A binder to this site on the colicin D immunity protein domain-containing protein from Acrocarpospora phusangensis had to reconcile two kinds of chemistry. Helices presented leucine and phenylalanine side chains bordered by arginines, while an adjoining stretch, largely loop, offered aspartates, serines and exposed backbone among further hydrophobic groups. The problem was to cover the nonpolar surface without stripping water from polar groups and leaving them unpaired. All structures and outcomes described here were computational predictions, and none was measured in a laboratory.

The target sequence was: MTRDGDPQDWRRLRLAWACPAQVPSGTGVARQFELMNLLVQGKISTPAFARDWLSARRTSLDNGERLRESFERAMNNVFYLLDNYSIDPSLRNPSDVSDEALIEGVRYALEDLSALDGKYRDS

The starting design, a 63-residue minibinder, was: SREREERIAELKPILKELEKDIAFFDFDPELREGPKEARDAIRAEYERQFAIYKAELRALEAA

Structure prediction before any mutation:
């Protein structure tokens, strides 16, 4: 402990998580990461992913959770995919993100996050 | 028919906008001002409108 403060001060005092390994369980970011893995593993449908991931992002924002720039960028890329994704397939335009493109984009985001773990986990 | 197809084409953009408004409701506070309870009521009204238009679309597409 570098300060004589409450251990929670590190989490509140502007610590931004640089990689998934730094993210505490029970946070909104932890839930987003879990949902991304479930999606690429085929354990959750794309509509359920879209609803649940956005709900977890709301939780992250309500909790004041902060991510370092590269981590935040990977999560924002998923958010922007969802902004162009129609949950109801009957409303989908050809230009919309397809289920397959959503899954592929999430897989790319997970690869970026895995690289962050390699870079920052032990730092 | 032509009228049926024109109504379907009219309804789909309305439904897409409502779907996005509902799904992204909590991320654009400029669209929804006020306390959480008032915002929840507005979101519920969008969900009600979506259900009505979706039922109309289903009926038109089944014809």
């Amino acid at each position: 402990m570098t300060r004589d403060g409450d251990p929670q001060d590190w989490r509140r005092l502007r610590l931004a998580w640089a990689c998934p390994a730094q993210v505490p369980s029970g946070t909104g970011v932890a839930r987003q990461f879990e949902l991304m893995n479930l999606l690429v593993q085929g354990k959750i449908s794309t509509p359920a992913f879209a609803r649940d991931w956005l709900s977890a992002r709301r939780t992250s924002l309500d909790n004041g959770e902060r991510l370092r720039e590269s981590f935040e960028r990977a999560m924002n890329n998923v958010f922007y995919l969802l902004d162009n994704y129609s949950i109801d397939p009957s409303l989908r335009n050809p230009s919309d993100v397809s289920d397959e493109a959503l899954i592929e984009g999430v897989r790319y985001a997970l690869e970026d996050l895995s690289a962050l773990d390699g870079k920052y986990r032990d730092s | 028919s032509r009228e049926r197809e024109e109504r379907i084409a009219e309804l789909k953009p309305i439904l897409k906008e409502l779907e996005k408004d509902i799904a992204f409701f909590d991320f654009d506070p400029e669209l929804r001002e006020g306390p959480k309870e008032a915002r929840d009521a507005i979101r519920a009204e969008y969900e009600r409108q979506f259900a009505i238009y979706k039922a109309e679309l289903r009926a038109l597409e089944a014809a």

In the starting model, Lys16, Glu19 and Lys20 on the binder's first helix faced the target's polar stretch between Asp83 and Asp96. Binder Phe24, and Phe27 in the following loop, lay against the patch around target Leu54 and Phe79, while the binder's second helix contributed Phe50 and Lys54. Each variant was compared with the parent sequence, meaning the best design at that point. Mutations always refer to the binder.

## Variant 1: Methionines in the first helix

The pair p.Lys12Met/p.Leu15Met left the modelled interface about as good as before, and the parent sequence was retained. Met12 rested against target Leu91, which the lysine had only grazed, and Met15 kept the leucine's contact with the same residue. Additional nonpolar contact around Leu91 thus brought no evident advantage.

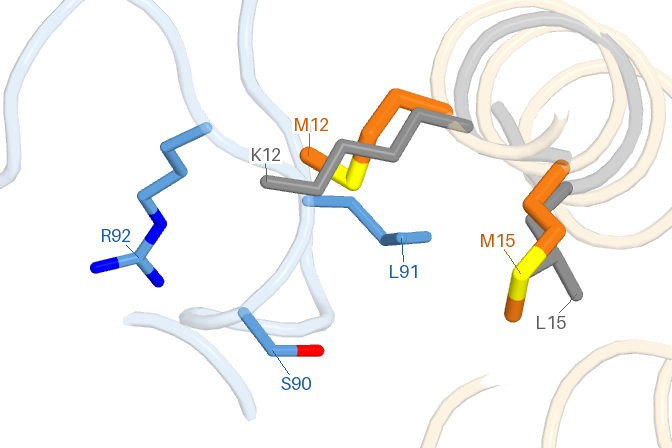
The p.Lys12Met/p.Leu15Met mutations beside target Ser90, Leu91 and Arg92, with old side chains in gray, new ones in orange and target residues in blue. The close-ups each come from a single predicted structure, whose polar contacts are dashed; some don't hold up in repeat predictions, and the text doesn't count them.

## Variant 2: Arginine at position 51

The calculation was essentially indifferent to p.Ala51Arg, which was not kept. Neither alanine nor arginine at this second-helix position made a stable contact with the target, so the added charge presumably had no partner there.

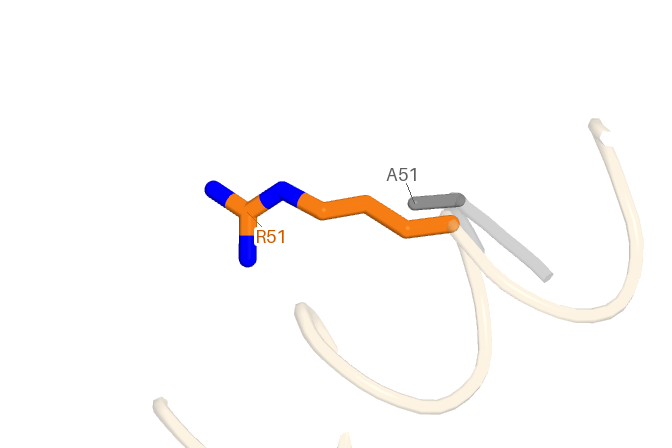
The p.Ala51Arg mutation, with no target residue near enough to be drawn.

## Variant 3: Charge reversal at position 16

With p.Lys16Glu, the modelled interface deteriorated. The parent's lysine had formed a salt bridge with target Asp96, hydrogen-bonded to Ser86 and the Leu91 backbone, and lain against Leu91 and Asn93. The variant could not be placed reliably on the target, so its contacts were unknown, but repulsion between the new carboxylate and Asp96 was a plausible cause.

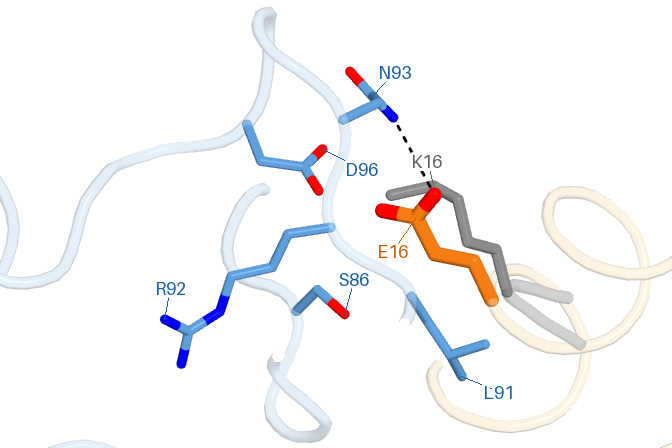
The p.Lys16Glu mutation with target Ser86, Leu91, Arg92, Asn93 and Asp96.

## Variant 4: Tryptophan at position 27

The p.Phe27Trp variant underperformed in silico. From the binder's loop, Phe27 had nestled among target Leu54, Arg57, Arg58, Leu61 and Phe79, an environment suited to a flat, nonpolar ring. No trustworthy arrangement emerged for the tryptophan variant; its larger indole may have fitted this space poorly.

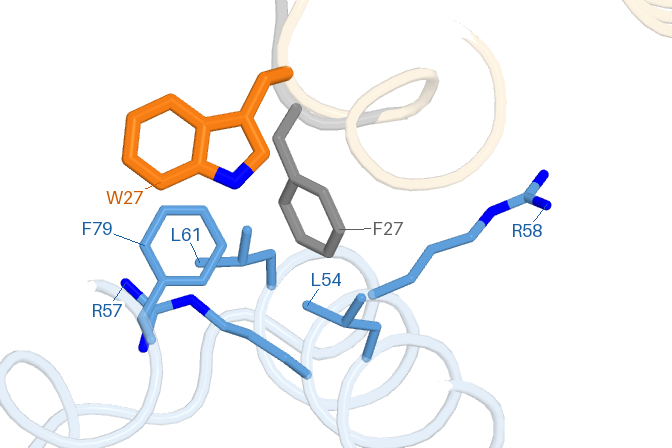
The p.Phe27Trp variant superimposed on the parent's pose, with target Leu54, Arg57, Arg58, Leu61 and Phe79.

## Variant 5: Alanine at position 27

Truncation by p.Phe27Ala was strongly disfavored by the calculation, and the geometry of the complex became uncertain. A methyl group could hardly span the surface that the ring had covered between target Leu54, Leu61 and Phe79. The size of the loss suggested that Phe27 served as a hydrophobic anchor.

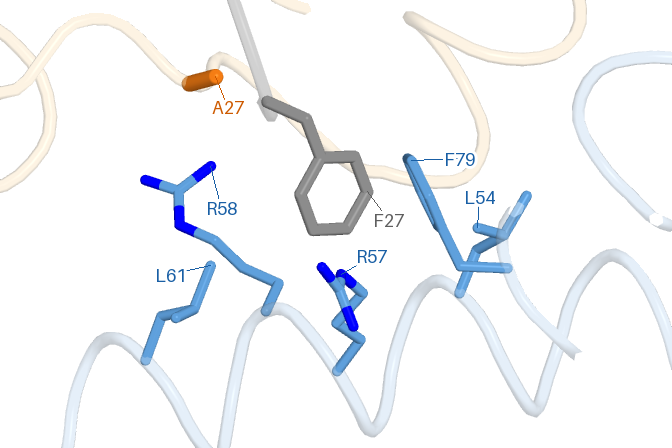
The p.Phe27Ala mutation among target Leu54, Arg57, Arg58, Leu61 and Phe79.

## Variant 6: Positions 27 and 50

The combination p.Phe27Glu/p.Phe50Val underperformed by a wide margin and yielded no dependable binding mode. Glutamate might have paired with target Arg57 or Arg58, but would also have brought charge onto a largely nonpolar patch. Valine shortened a second-helix side chain that had touched target Leu91. The two effects could not be separated.

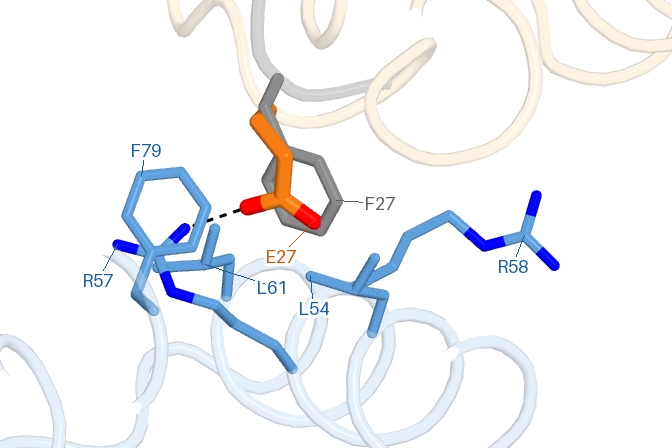
The p.Phe27Glu mutation with target Leu54, Arg57, Arg58, Leu61 and Phe79.

## Variant 7: Lysines 20 and 54

The calculation disfavored p.Lys20Gln/p.Lys54Met. In the parent sequence, binder Lys20 had made a salt bridge to target Asp83 and a hydrogen bond to its backbone, while binder Lys54 had paired with target Asp88 and hydrogen-bonded to Ser90. The variant's placement was unresolved, but neutral side chains cannot form salt bridges, so lost charge complementarity at either position probably contributed.

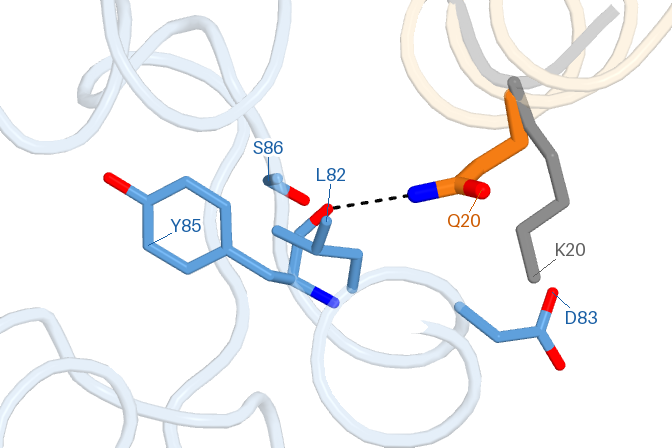
The p.Lys20Gln mutation near target Leu82, Asp83, Tyr85 and Ser86.

## Variant 8: Larger side chains at positions 23 and 57

With p.Ala23Leu/p.Leu57Trp, the modelled interface improved greatly, and this variant became the parent sequence. Ala23, on the first helix, had scarcely reached target Leu54 and Ile87, whereas leucine packed against both and against target Arg51. Binder position 57 stayed peripheral, trading a glancing contact with target Leu91 for one with Ser90.

Elsewhere, binder Lys12 settled against target Leu91 and gained hydrogen bonds to Asn93 and the Arg92 backbone, while binder Asp26 lost its salt bridge to target Arg58. Filling a nonpolar gap with Leu23 was the most natural explanation for the gain, although neither mutation was tested alone.

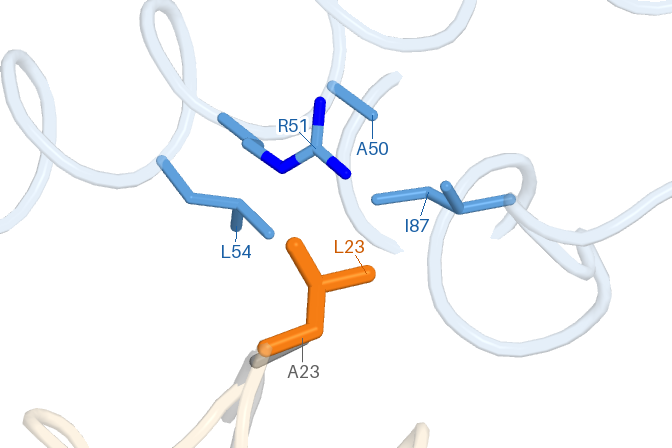
The p.Ala23Leu mutation facing target Ala50, Arg51, Leu54 and Ile87.

## Variant 9: Methionine at position 19

Against the new parent sequence, p.Glu19Met underperformed in silico. Glu19 had hydrogen-bonded to target Ser86 and the backbone of Ile87 and Asp88; methionine kept only packing against Ile87. A salt bridge from binder Arg32 to target Asp62 also disappeared. A carboxylate is a good acceptor for backbone amides, a role that a thioether probably could not fill.

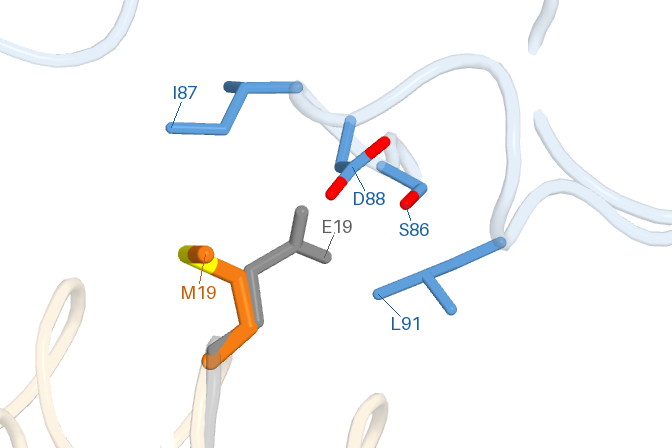
The p.Glu19Met mutation beside target Ser86, Ile87, Asp88 and Leu91.

## Variant 10: Positions 34 and 38

The pair p.Gly34Leu/p.Ala38Glu was favored by the calculation and carried forward. Neither loop position 34 nor second-helix position 38 engaged the target consistently, before or after mutation, so the contacts did not explain the gain. An effect on the binder's own conformation, such as a less flexible loop, was possible.

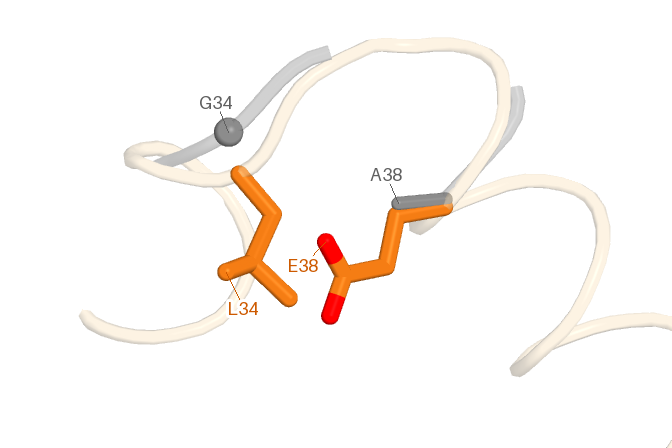
The p.Gly34Leu/p.Ala38Glu mutations, with no target residue close enough to appear.

## Variant 11: Positions 19 and 27

The modelled interface deteriorated sharply with p.Glu19Met/p.Phe27Leu. Met19 lay along target Ser86, Ile87, Asp88 and Leu91 but made none of the glutamate's hydrogen bonds. Leu27 still met target Leu54, Arg57 and Arg58, yet no longer reached Leu61 or Phe79. Since p.Glu19Met alone had cost less in the preceding parent, incomplete filling of the phenylalanine's site probably added to the penalty.

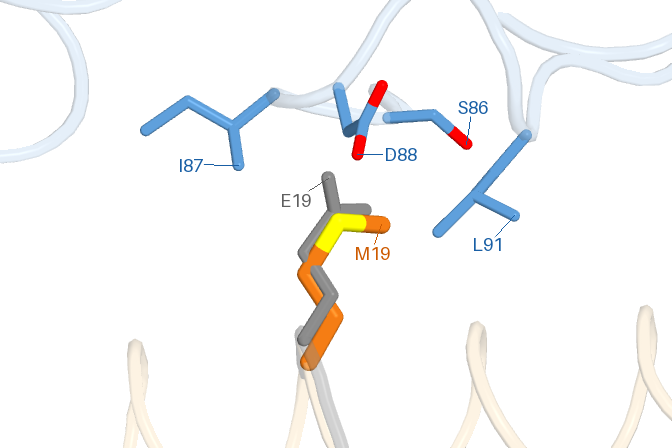
The p.Glu19Met component of the pair, with target Ser86, Ile87, Asp88 and Leu91.

## Variant 12: Positions 23 and 27

The p.Leu23Ile/p.Phe27His variant was heavily disfavored. Leu23 had contacted target Ala50, Arg51 and Leu54 in the current parent, whereas the β-branched isoleucine touched only Ile87. His27 hydrogen-bonded to target Arg57 and the Leu54 backbone but gave up Leu61 and Phe79. The new polar bonds apparently did not compensate for lost hydrophobic packing, though the share of each mutation was unknown.

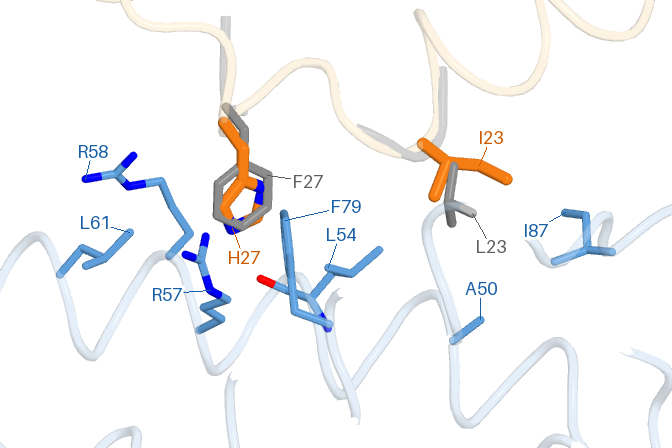
The p.Leu23Ile/p.Phe27His mutations with target Ala50, Leu54, Arg57, Arg58, Leu61, Phe79 and Ile87.

## Variant 13: Position 51 in a new background

Introduced into the current parent sequence, p.Ala51Arg again made no appreciable difference in silico and was not retained. The arginine still found no lasting partner on the target. Binder Trp57 lost a contact with target Leu91 without evident cost, suggesting that this contact mattered little.

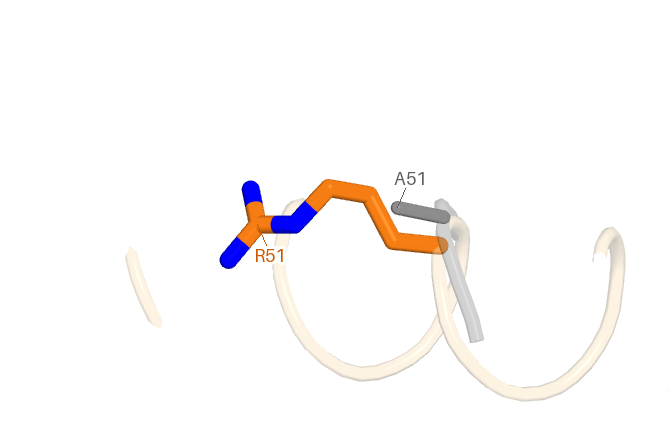
The p.Ala51Arg mutation in the later parent, too far from the target for any of its residues to be drawn.

## Variant 14: Positions 15 and 16

A large deterioration of the modelled interface followed p.Leu15Met/p.Lys16Pro. Met15 preserved packing against target Leu91, but Pro16 only brushed that residue, losing the hydrogen bond to its backbone and the salt bridge to Asp96. Binder Lys12 also let go of target Leu91, Arg92 and Asn93. Proline was the likelier cause, because Met15 had been tolerated in variant 1 and proline, lacking an amide hydrogen, tends to distort helices.

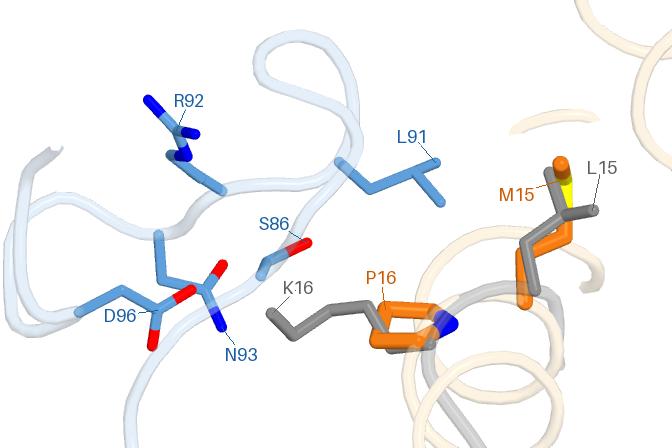
The p.Leu15Met/p.Lys16Pro mutations near target Ser86, Leu91, Arg92, Asn93 and Asp96.

## Variant 15: Phenylalanines 24 and 27

The combination p.Phe24Ile/p.Phe27Trp markedly underperformed in silico. Ile24 retained target Leu54 and Phe79 but lost Leu82 and Asp83, while Trp27 retained target Arg57, Leu61 and Phe79 but lost Leu54 and Arg58. Neighboring interactions rearranged, including a new salt bridge from binder Arg39 to target Asp62. Both replacements seemed to fit less well than phenylalanine, although only the tryptophan had been examined alone.

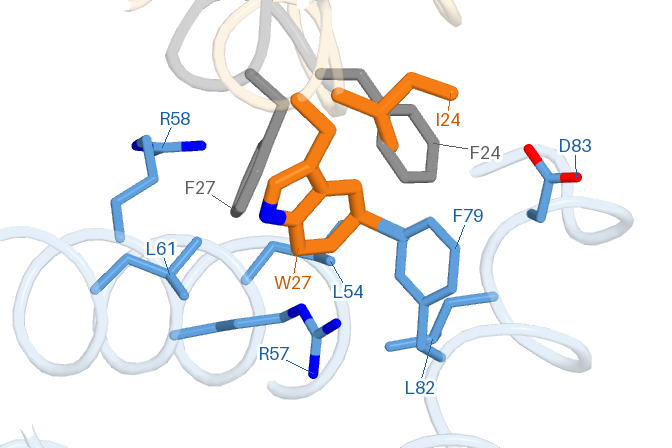
The p.Phe24Ile/p.Phe27Trp mutations with target Leu54, Arg57, Arg58, Leu61, Phe79, Leu82 and Asp83.

## Variant 16: Asparagine at position 16

The calculation disfavored p.Lys16Asn. Asparagine kept the hydrogen bond to the target's Leu91 backbone but no longer packed against that residue, and a hydrogen bond replaced the salt bridge to Asp96. Binder Lys20 now paired with target Asp96 while losing its bond to the Asp83 backbone. Together with the glutamate and proline variants, this suggested that position 16 benefited from both length and positive charge.

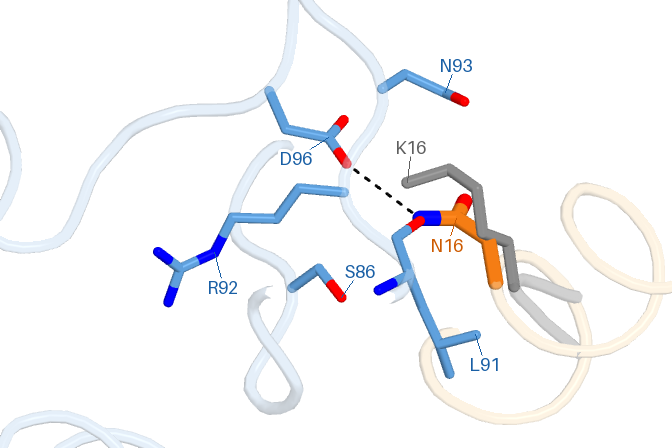
The p.Lys16Asn mutation beside target Ser86, Leu91, Arg92, Asn93 and Asp96.

## Variant 17: Valine at position 25

The p.Phe25Val variant outperformed the parent sequence in silico and replaced it. Neither residue at this loop position held a persistent contact with the target. Nearby, binder Arg32 gained a backbone hydrogen bond to target Arg58, and binder Arg39 came to rest against Arg58 despite their like charges. The benefit was therefore probably indirect, perhaps arising from a shift of the loop.

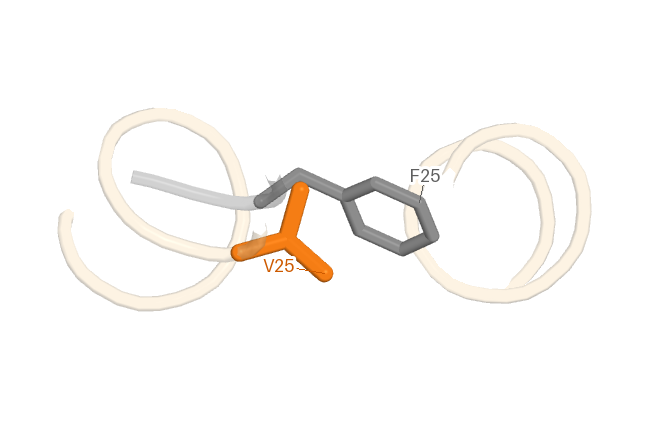
The p.Phe25Val mutation, with no target residue within drawing range.

## Variant 18: Asparagines at positions 19 and 20

With p.Glu19Asn/p.Lys20Asn, the modelled interface deteriorated. Asn19 bonded to the backbone of target Tyr85 and Ile87 but lacked the glutamate's bonds to Ser86 and the Asp88 backbone. Asn20 still hydrogen-bonded to target Asp83, without the salt bridge. Short neutral amides appeared to be incomplete substitutes for the longer charged side chains, at one position or both.

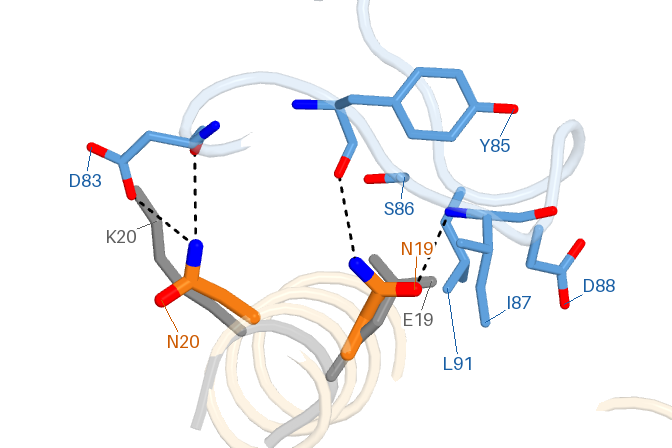
The p.Glu19Asn/p.Lys20Asn mutations along target Asp83, Tyr85, Ser86, Ile87, Asp88 and Leu91.

## Variant 19: Tryptophan at position 26

The loop mutation p.Asp26Trp was strongly disfavored by the calculation. Tryptophan still lay against target Arg58, but the backbone hydrogen bond that Asp26 had made to it vanished, as did the contacts of binder Arg32 and Arg39 with the same arginine. The parent already lacked the original Asp26 salt bridge, so disturbance of the loop's shape by the bulky ring was a more plausible explanation than loss of an ion pair with the target.

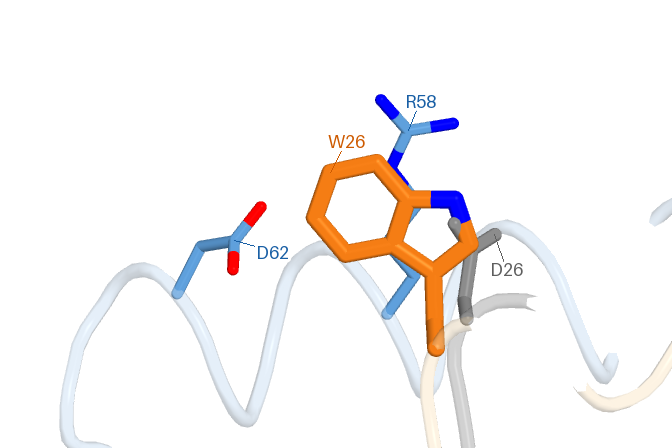
The p.Asp26Trp mutation near target Arg58 and Asp62.

## The resulting design and the preferences of the site

The best design overall was variant 17, which carried p.Ala23Leu/p.Phe25Val/p.Gly34Leu/p.Ala38Glu/p.Leu57Trp relative to the starting design. It far outperformed that design in silico, and its interface was predicted with confidence.

Its sequence was: SREREERIAELKPILKELEKDILFVDFDPELRELPKEERDAIRAEYERQFAIYKAEWRALEAA

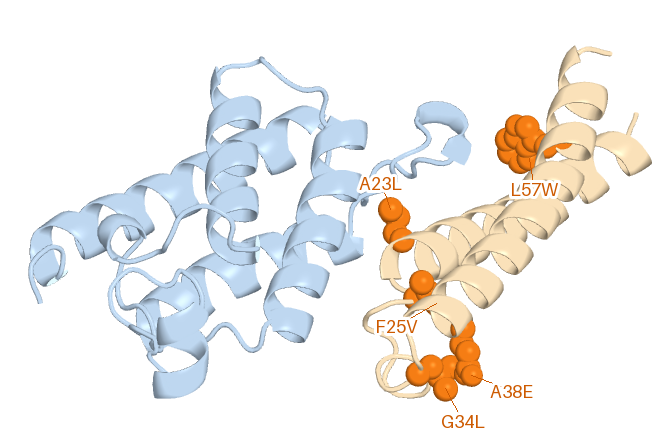
The whole final complex, with the target in pale blue, the binder in pale orange and side chains that differ from the start as orange spheres.

The predictions favored a binder with a closely fitted hydrophobic center, in which Leu23, Phe24 and Phe27 covered the surface around target Leu54 and Phe79. The evidence was strongest for phenylalanine at position 27, since every variant that replaced it underperformed, whether the substitute was smaller, larger or polar. Support for leucine at 23 and phenylalanine at 24 came only from paired mutations.

Beside this center, the calculation preferred long, charged side chains: binder Lys16 opposite target Asp96, and binder Glu19 accepting hydrogen bonds from the target loop between Ser86 and Asp88. Binder Lys20 and Lys54, opposite target Asp83 and Asp88, fitted the same pattern, although neither was tested alone. Binder Lys12, Leu15 and Phe50 completed the interface around target Leu91, and binder Asp26 held the loop against target Arg58.

The changes to avoid, according to the models, were neutralizing or reversing the charges facing the polar stretch, resizing the anchoring rings, adding bulk at position 26 and, probably, placing proline in the first helix. The favored variants left the main contact residues intact, and either enlarged side chains that had hardly reached the target or altered noncontacting positions in and near the binder's loop.